Mutating a minibinder against a Methanosarcinales DUF192 protein

The target was a DUF192 domain-containing protein from Methanosarcinales, possibly a single domain of the full protein.

Target sequence: MMLLKYDGTPIATHIECVTTMFRMMRGLMFRRKVPDDYAMVFVFPKPRNGSIHTLFMRFPIDVIFLNNDKIIIDIARLNPWTGYKHVRNVSYIIEMNAGVSDRYELATGTRLIFDTVATSISDQA

Starting 92-residue minibinder: MDLKKEFKELKKQLKEYSKALEKIYKKKKLDPEEFKILENLLNSLKFFKDVLQYLVDNDDDLDDDAREFIKDLEEVIDKIEKFLKKIRKKQQ

Predicted complex (target, then binder):
Amino acid sequence: MMLLKYDGTPIATHIECVTTMFRMMRGLMFRRKVPDDYAMVFVFPKPRNGSIHTLFMRFPIDVIFLNNDKIIIDIARLNPWTGYKHVRNVSYIIEMNAGVSDRYELATGTRLIFDTVATSISDQA
Amino acid sequence: MDLKKEFKELKKQLKEYSKALEKIYKKKKLDPEEFKILENLLNSLKFFKDVLQYLVDNDDDLDDDAREFIKDLEEVIDKIEKFLKKIRKKQQ
Repeated sequence: MMLLKYDGTPIATHIECVTTMFRMMRGLMFRRKVPDDYAMVFVFPKPRNGSIHTLFMRFPIDVIFLNNDKIIIDIARLNPWTGYKHVRNVSYIIEMNAGVSDRYELATGTRLIFDTVATSISDQA
Repeated sequence: MDLKKEFKELKKQLKEYSKALEKIYKKKKLDPEEFKILENLLNSLKFFKDVLQYLVDNDDDLDDDAREFIKDLEEVIDKIEKFLKKIRKKQQ
């Protein structure tokens, strides 16, 4: 239920996990805002190329790309409609309000901690 | 889950954004930031269309409304591609 930095610092406590292609395509489209402690976590069953668009978005986002070890491999800040990012060998994507990555000093190589149950793949708890 | 209602909103938003793009299509040249914006938009539209096409091909719940929206996406993609081709010839 929580997204933590490697040292246990809470980053987000409102987690929405998405695992279906339709929900992933939709993402945060049409939402006016999300809470400051919100994160949407995209979970891929195995590493794949991941693309993020901002079509139909209403606010800017920070997008965090993670490998299977939950280590950040890329970060982007994207504006509504005009954002696009493609990253190879991605196991998780995390979308948050723009600015959160700066606030917690997230960078390539940072490990994050979150439960696979909290990220909602129904392969077990 | 009201897919018909969701696609209606998608069509509305795309139409509104497409109207805003008409100001850009009137320009004679683009600066580097404007090129990047249009290329990002083009990549986003193509990605969205490809994913939606895959879902339609593999999920019967997304048939007629999704296919109609795919056509709307194709029209906007075509307009942007034609505009970029025209501008690149002029600006070299």

The site on the target was largely hydrophobic. It comprised helical residues M21, F22, R23, M25 and R26, strand residues S51, H53 and Y84, and loop residues M29, F30, L55, F56, W81, T82 and G83. The starting binder met it with its first two helices.

All structures and binding outcomes here were computed, with no affinity measurements to back them. Each mutant was compared with the parent sequence, meaning the best design up to that point.

1. N40Y with L55I was predicted to bind far worse. Binder N40 had hydrogen-bonded to the backbone of target T82 and rested against Y84, while binder L55 had covered target M21, F22 and M25. The mutant gave no reliable bound structure. Losing the asparagine amide or changing the leucine's shape could have been responsible, and neither mutation was kept.

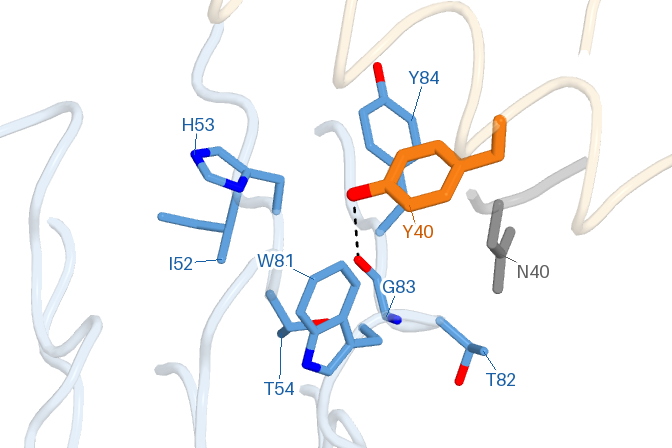
N40Y near target H53, T82, G83 and Y84, with the old side chain in gray, the new one in orange and target residues in blue. Here and below, any dashes link polar atoms that lie close in one sampled model; the text follows the consensus of the predictions, so the two can differ.

2. I37K was predicted to bind better. In the second helix, isoleucine and lysine both lay against target T82, so the contacts did not explain the gain. Possibly lysine suited this spot because its carbon chain could touch the threonine while its charged tip stayed in water. K37 entered the parent sequence.

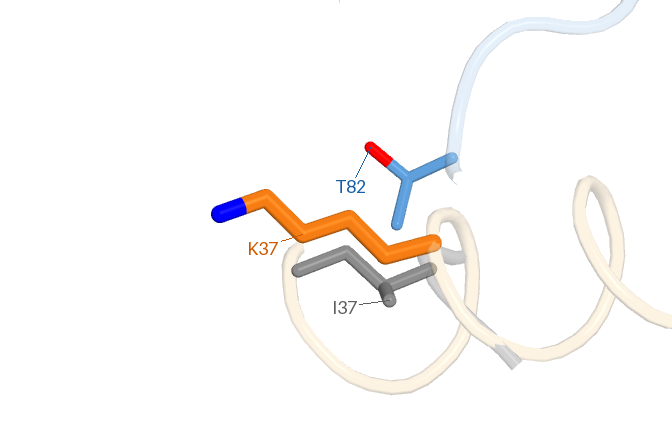
I37K beside target T82.

3. M1S was predicted to be harmless. Neither methionine nor serine at the binder's N-terminus made a lasting contact with the target, so there was apparently little to lose. With no gain either, M1 stayed.

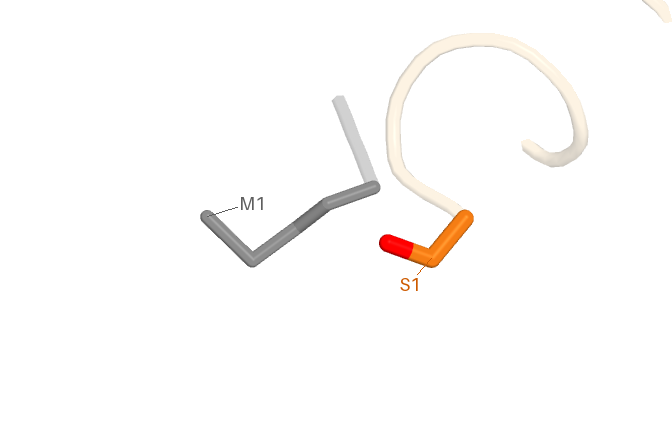
M1S, with no target residue near enough to draw.

4. F48W was predicted to weaken binding severely. Binder F48 had sat in the middle of the interface, among target M25, M29, H53, L55 and F56. With tryptophan, the binder could not be placed with confidence. The larger double ring probably did not fit such an enclosed space, and it was rejected.

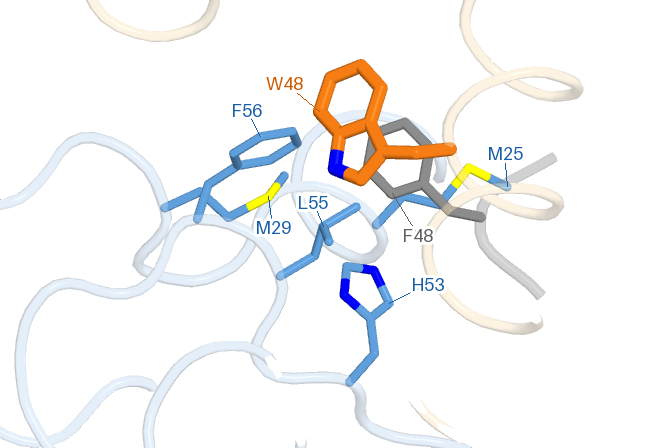
F48W among target M25, M29, H53, L55 and F56.

5. L45Y was predicted to be very harmful and was dropped. Binder L45 had made a hydrophobic contact with target L55, and the tyrosine mutant yielded no dependable complex. A rigid ring with a hydroxyl may have been too bulky or too polar to replace that leucine.

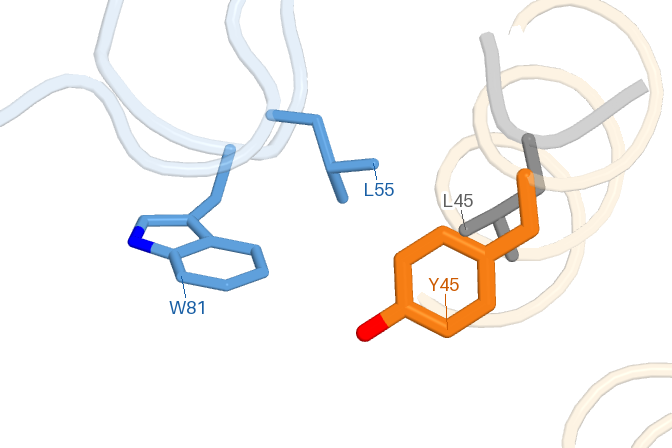
L45Y with target L55 and W81.

6. L45R was also predicted to bind far worse. Binder L45's contact with target L55 again gave way to an uncertain binding arrangement. Arginine and tyrosine are both longer and more polar than leucine, which suggested that the position needed a compact, nonpolar side chain. The parent sequence retained L45.

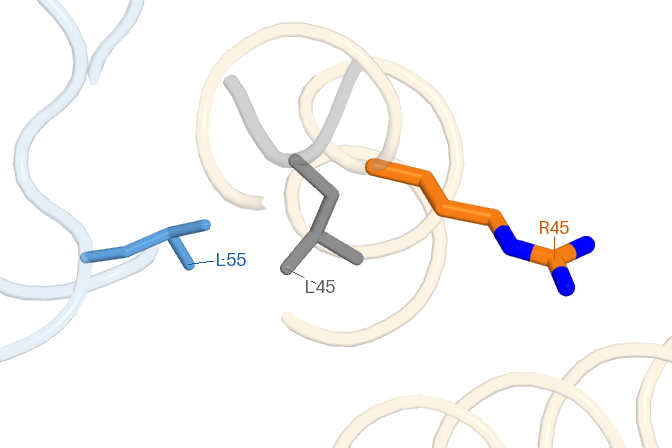
L45R next to target L55.

7. For L14M, predicted binding was essentially unchanged. Leucine in the first helix had only grazed target F56 and W81, whereas the longer, more flexible methionine settled against both rings. The fuller contact brought no evident benefit, so the mutation was not carried forward.

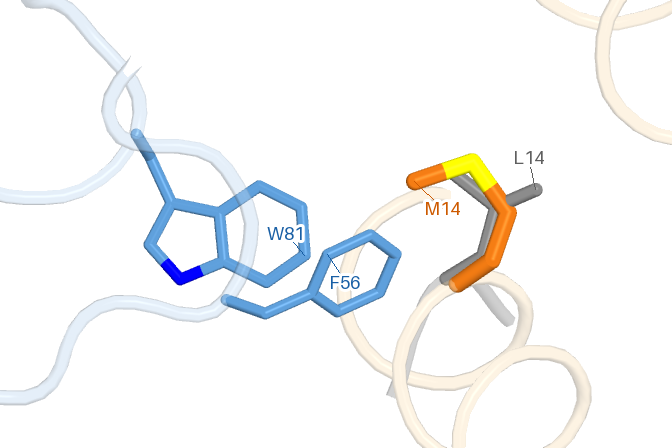
L14M beside target F56 and W81.

8. L10I was predicted to be neutral. Isoleucine touched target F30 and F56, just as leucine had. This aromatic patch seemed to accept either branching pattern from the binder's first helix, and the parent sequence stayed as it was.

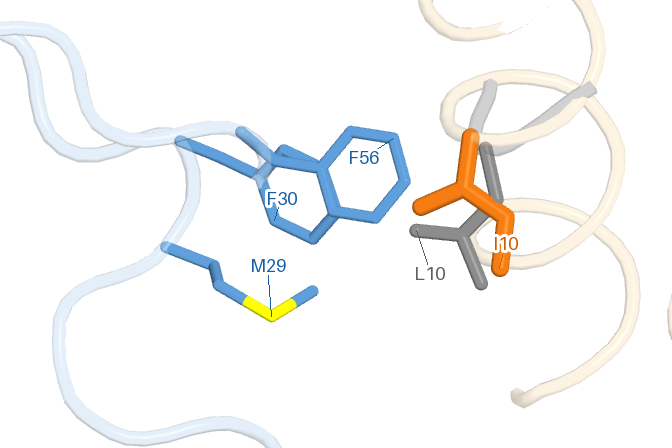
L10I facing target M29, F30 and F56.

9. Together, E6D and V51Q were predicted to strengthen binding. Binder E6 had formed a salt bridge with target R26, but the shorter aspartate held no stable contact. Glutamine at 51 lay against target M21 and M25, as valine had. Elsewhere, binder S44 gained contact with target H53, and binder L52 lost contact with target M25. These shifts did not clearly explain the improvement, and neither mutation could be credited separately. Both joined K37 in the parent sequence.

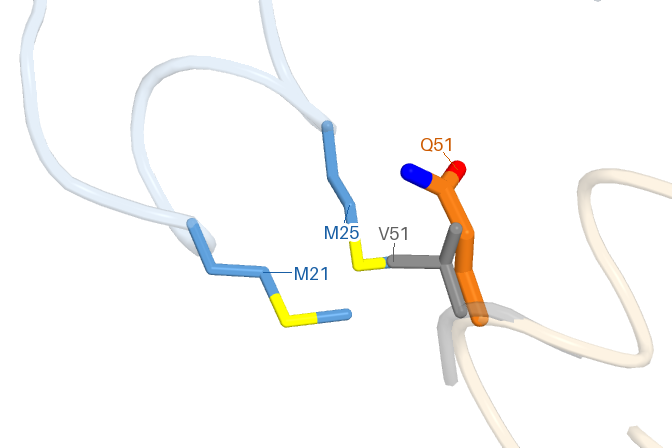
V51Q with target M21 and M25.

10. L10M with F48L was predicted to be helpful. Binder M10 kept the contacts with target F30 and F56 and also reached M29. Binder L48 retained target M25 and L55 but gave up the phenylalanine's contacts with M29, H53 and F56. Meanwhile, binder D6 formed a salt bridge with target R26 and touched F30, binder M1 met target F22, and binder Q51 lost target M21.

A smaller residue at 48 and a longer one at 10 may have let the two helices share the hydrophobic surface more comfortably, though neither mutation was tested alone. Both were carried forward.

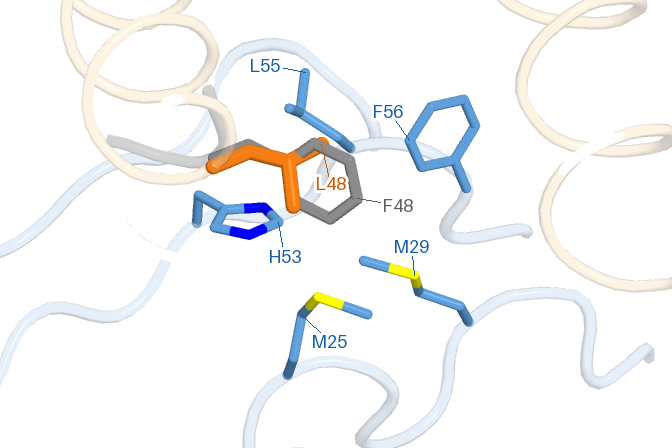
F48L among target M25, M29, H53, L55 and F56.

11. L3M made no appreciable difference to predicted binding. Both side chains leaned on target F22 from the beginning of the first helix. Either hydrophobic chain appeared adequate for covering that ring, and L3 remained.

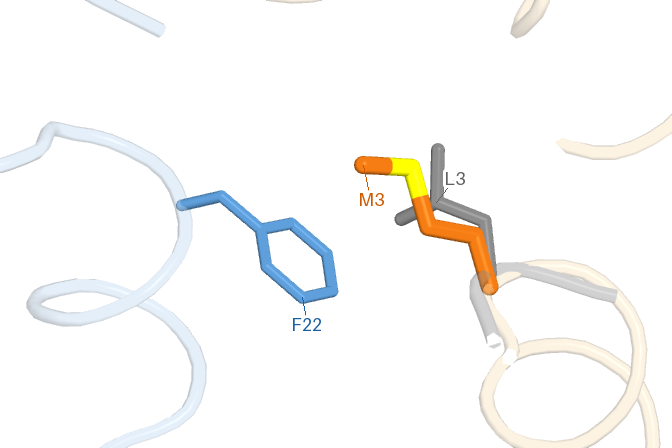
L3M against target F22.

12. D2S was predicted to be harmless. Neither residue in this terminal loop engaged the target consistently, although neighbouring binder M1 lost its contact with target F22. That contact and the negative charge at position 2 both seemed dispensable. The mutation was not adopted.

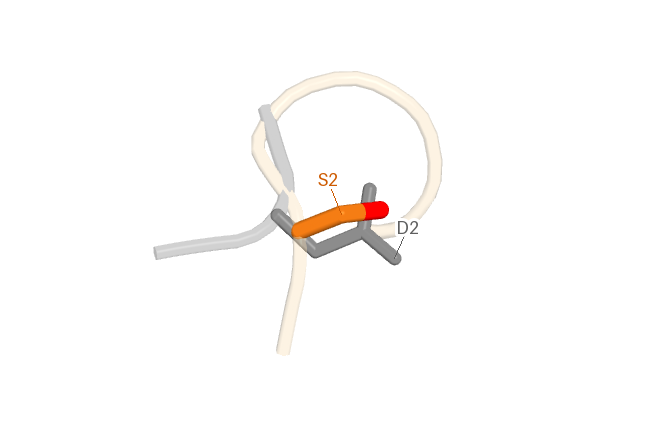
D2S, with no target residue close enough to show.

13. The F47M, D59Y mutant was predicted to bind about as well as the parent sequence. Binder F47 by then touched only target S51, while methionine reached both S51 and H53. Tyrosine at binder loop position 59 found target F22, where aspartate had had no regular partner. The added contacts gave no net advantage, and both mutations were set aside.

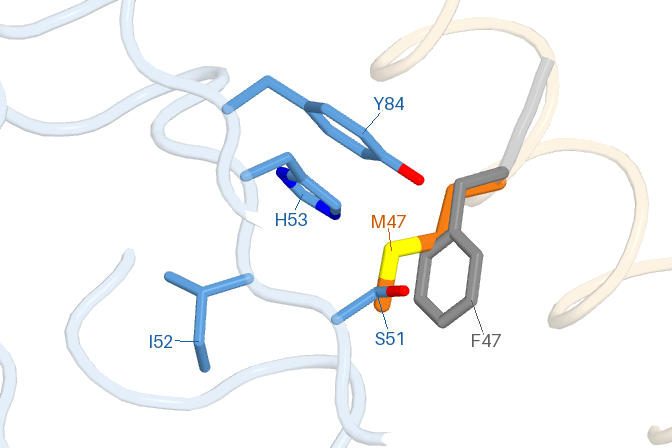
F47M near target S51, I52, H53 and Y84.

14. S44T combined with L48I was predicted to weaken binding greatly. Binder S44 had nestled against target H53 and L55 and hydrogen-bonded to the backbone of G83, while binder L48 had touched target M25 and L55. No trustworthy complex emerged for the mutant. Both replacements branch at the beta carbon, adding bulk near the helix backbone that may have prevented a close approach. The blame could not be divided, and both were discarded.

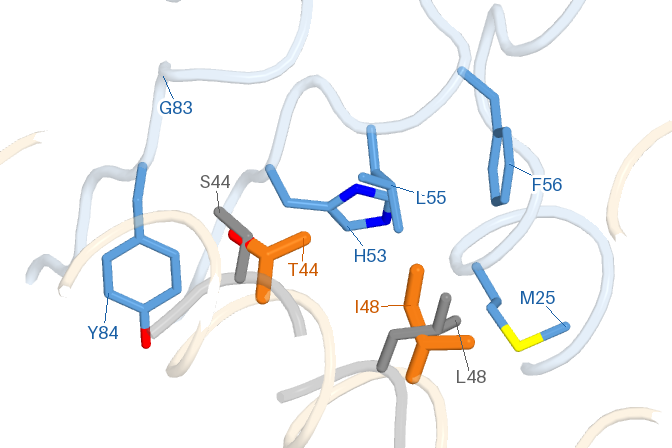
S44T and L48I with target M25, H53, L55, F56, G83 and Y84.

15. S18A with F47M was predicted to be neutral. Binder position 18 stayed clear of the target as either serine or alanine. Methionine at 47 extended the phenylalanine's contact with target S51 to I52, H53 and Y84, and binder Q51 gained a hydrogen bond to target H53. As in mutant 13, wider contact from M47 came without a predicted gain, so the parent sequence was unchanged.

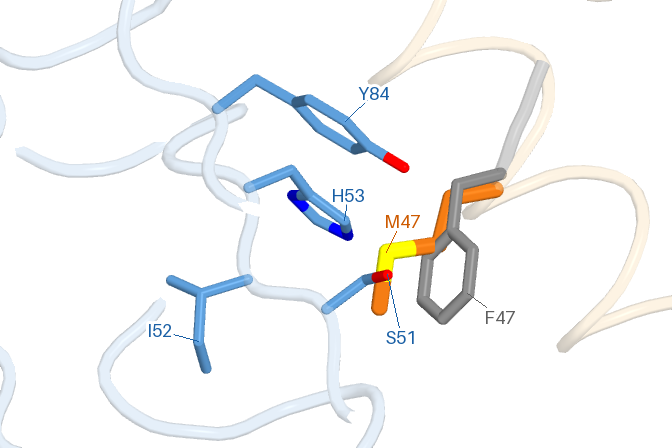
F47M alongside target S51, I52, H53 and Y84.

16. Y17A with E74K left predicted binding about the same. Alanine at binder position 17 still touched target W81, suggesting that the tyrosine ring was not essential. Position 74, in the binder's third helix, made no persistent target contact with either charge. Neither mutation was kept.

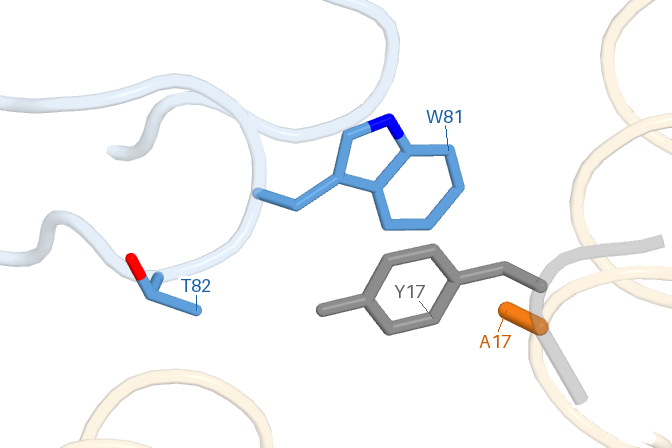
Y17A near target W81 and T82.

17. N40W with Q51L was predicted to be strongly harmful. Binder W40 still lay against target Y84 but lacked the asparagine's hydrogen bond to the T82 backbone. Binder L51 touched target M21 as well as the glutamine's partner M25, while binder L55 lost target M25. Since mutant 1 had also put an aromatic residue at 40, the missing hydrogen bond or added bulk was a plausible cause, but each had carried a second mutation. The pair was rejected.

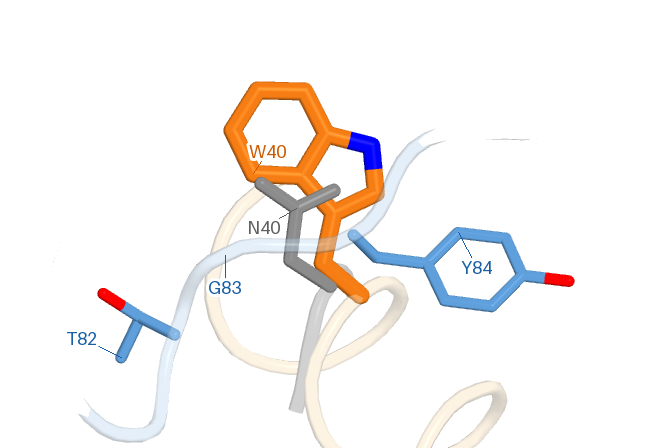
N40W beside target T82, G83 and Y84.

18. L45N with L48E was predicted to bind much worse. Binder N45 only brushed target L55, which leucine had contacted fully. Binder E48 kept target M25 and formed a hydrogen bond to H53, but lost target L55. The new bond probably could not repay the cost of placing polar groups in a hydrophobic centre and loosening the hold on target L55. Both leucines stayed.

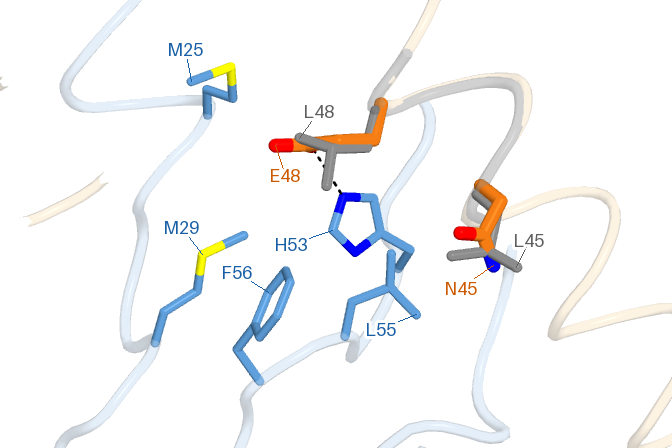
L45N and L48E with target M25, M29, H53, L55 and F56.

19. M1S, tried on the updated parent sequence, was again predicted to be harmless. This time binder M1 had been touching target F22 and R23, and serine maintained neither contact. As mutant 12 had suggested, the N-terminal contacts seemed to contribute little. M1 was retained.

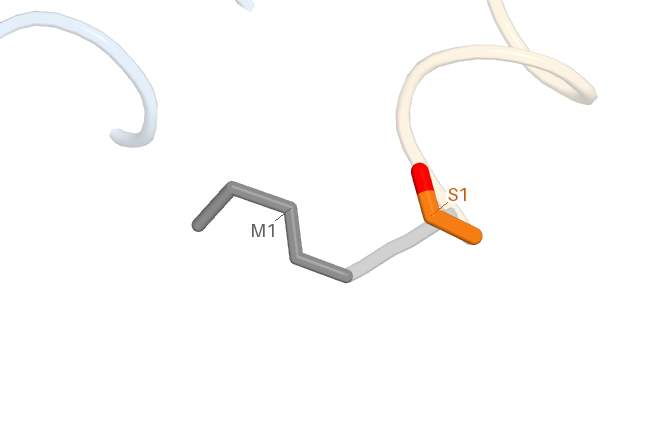
M1S, with the old binder laid onto the new pose and no target residue near enough to draw.

The best design overall was mutant 10, carrying E6D, L10M, I37K, F48L and V51Q. It was predicted to bind far better than the starting design, and its interface was modelled with confidence.

Final sequence: MDLKKDFKEMKKQLKEYSKALEKIYKKKKLDPEEFKKLENLLNSLKFLKDQLQYLVDNDDDLDDDAREFIKDLEEVIDKIEKFLKKIRKKQQ

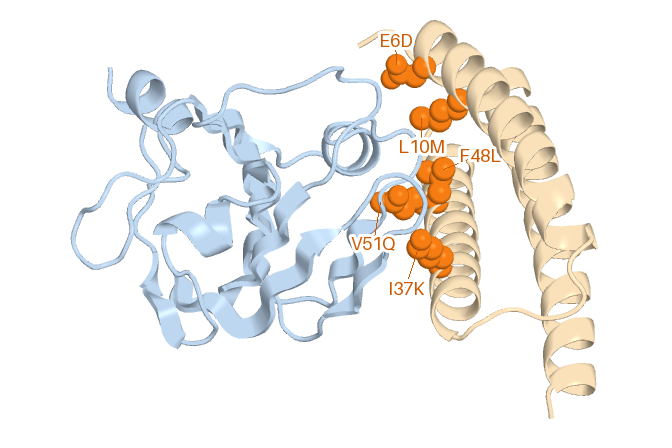
The whole final complex, with the target in pale blue, the binder in pale orange and the side chains that differ from the start as orange spheres.

What the predictions favored for this target was a closely fitted hydrophobic centre on the binder's second helix. Binder L45 and L48 covered target L55, with L48 also meeting M25, and binder L52, Y54 and L55 continued across the target's M21, F22 and M25 patch. Beside these, the favored design kept small polar residues, N40 and S44, hydrogen-bonded to the target backbone at T82 and G83. Lysine was preferred over isoleucine at binder position 37.

On the first helix, the predictions favored a nonpolar chain at 10 against target F30 and F56, with methionine also reaching M29. Binder D6 paired with target R26, although its benefit, like those of Q51, M10 and L48, was seen only in combination. Binder positions 1, 2, 3, 14, 17, 18, 47, 59 and 74 tolerated the substitutions tried, and extra contacts there brought no predicted gain.

The clearest things to avoid were tryptophan at 48 and tyrosine or arginine at 45. The predictions also argued, through double mutants only, against aromatic residues at 40, beta-branched residues at 44 and 48, and polar replacements for the central leucines.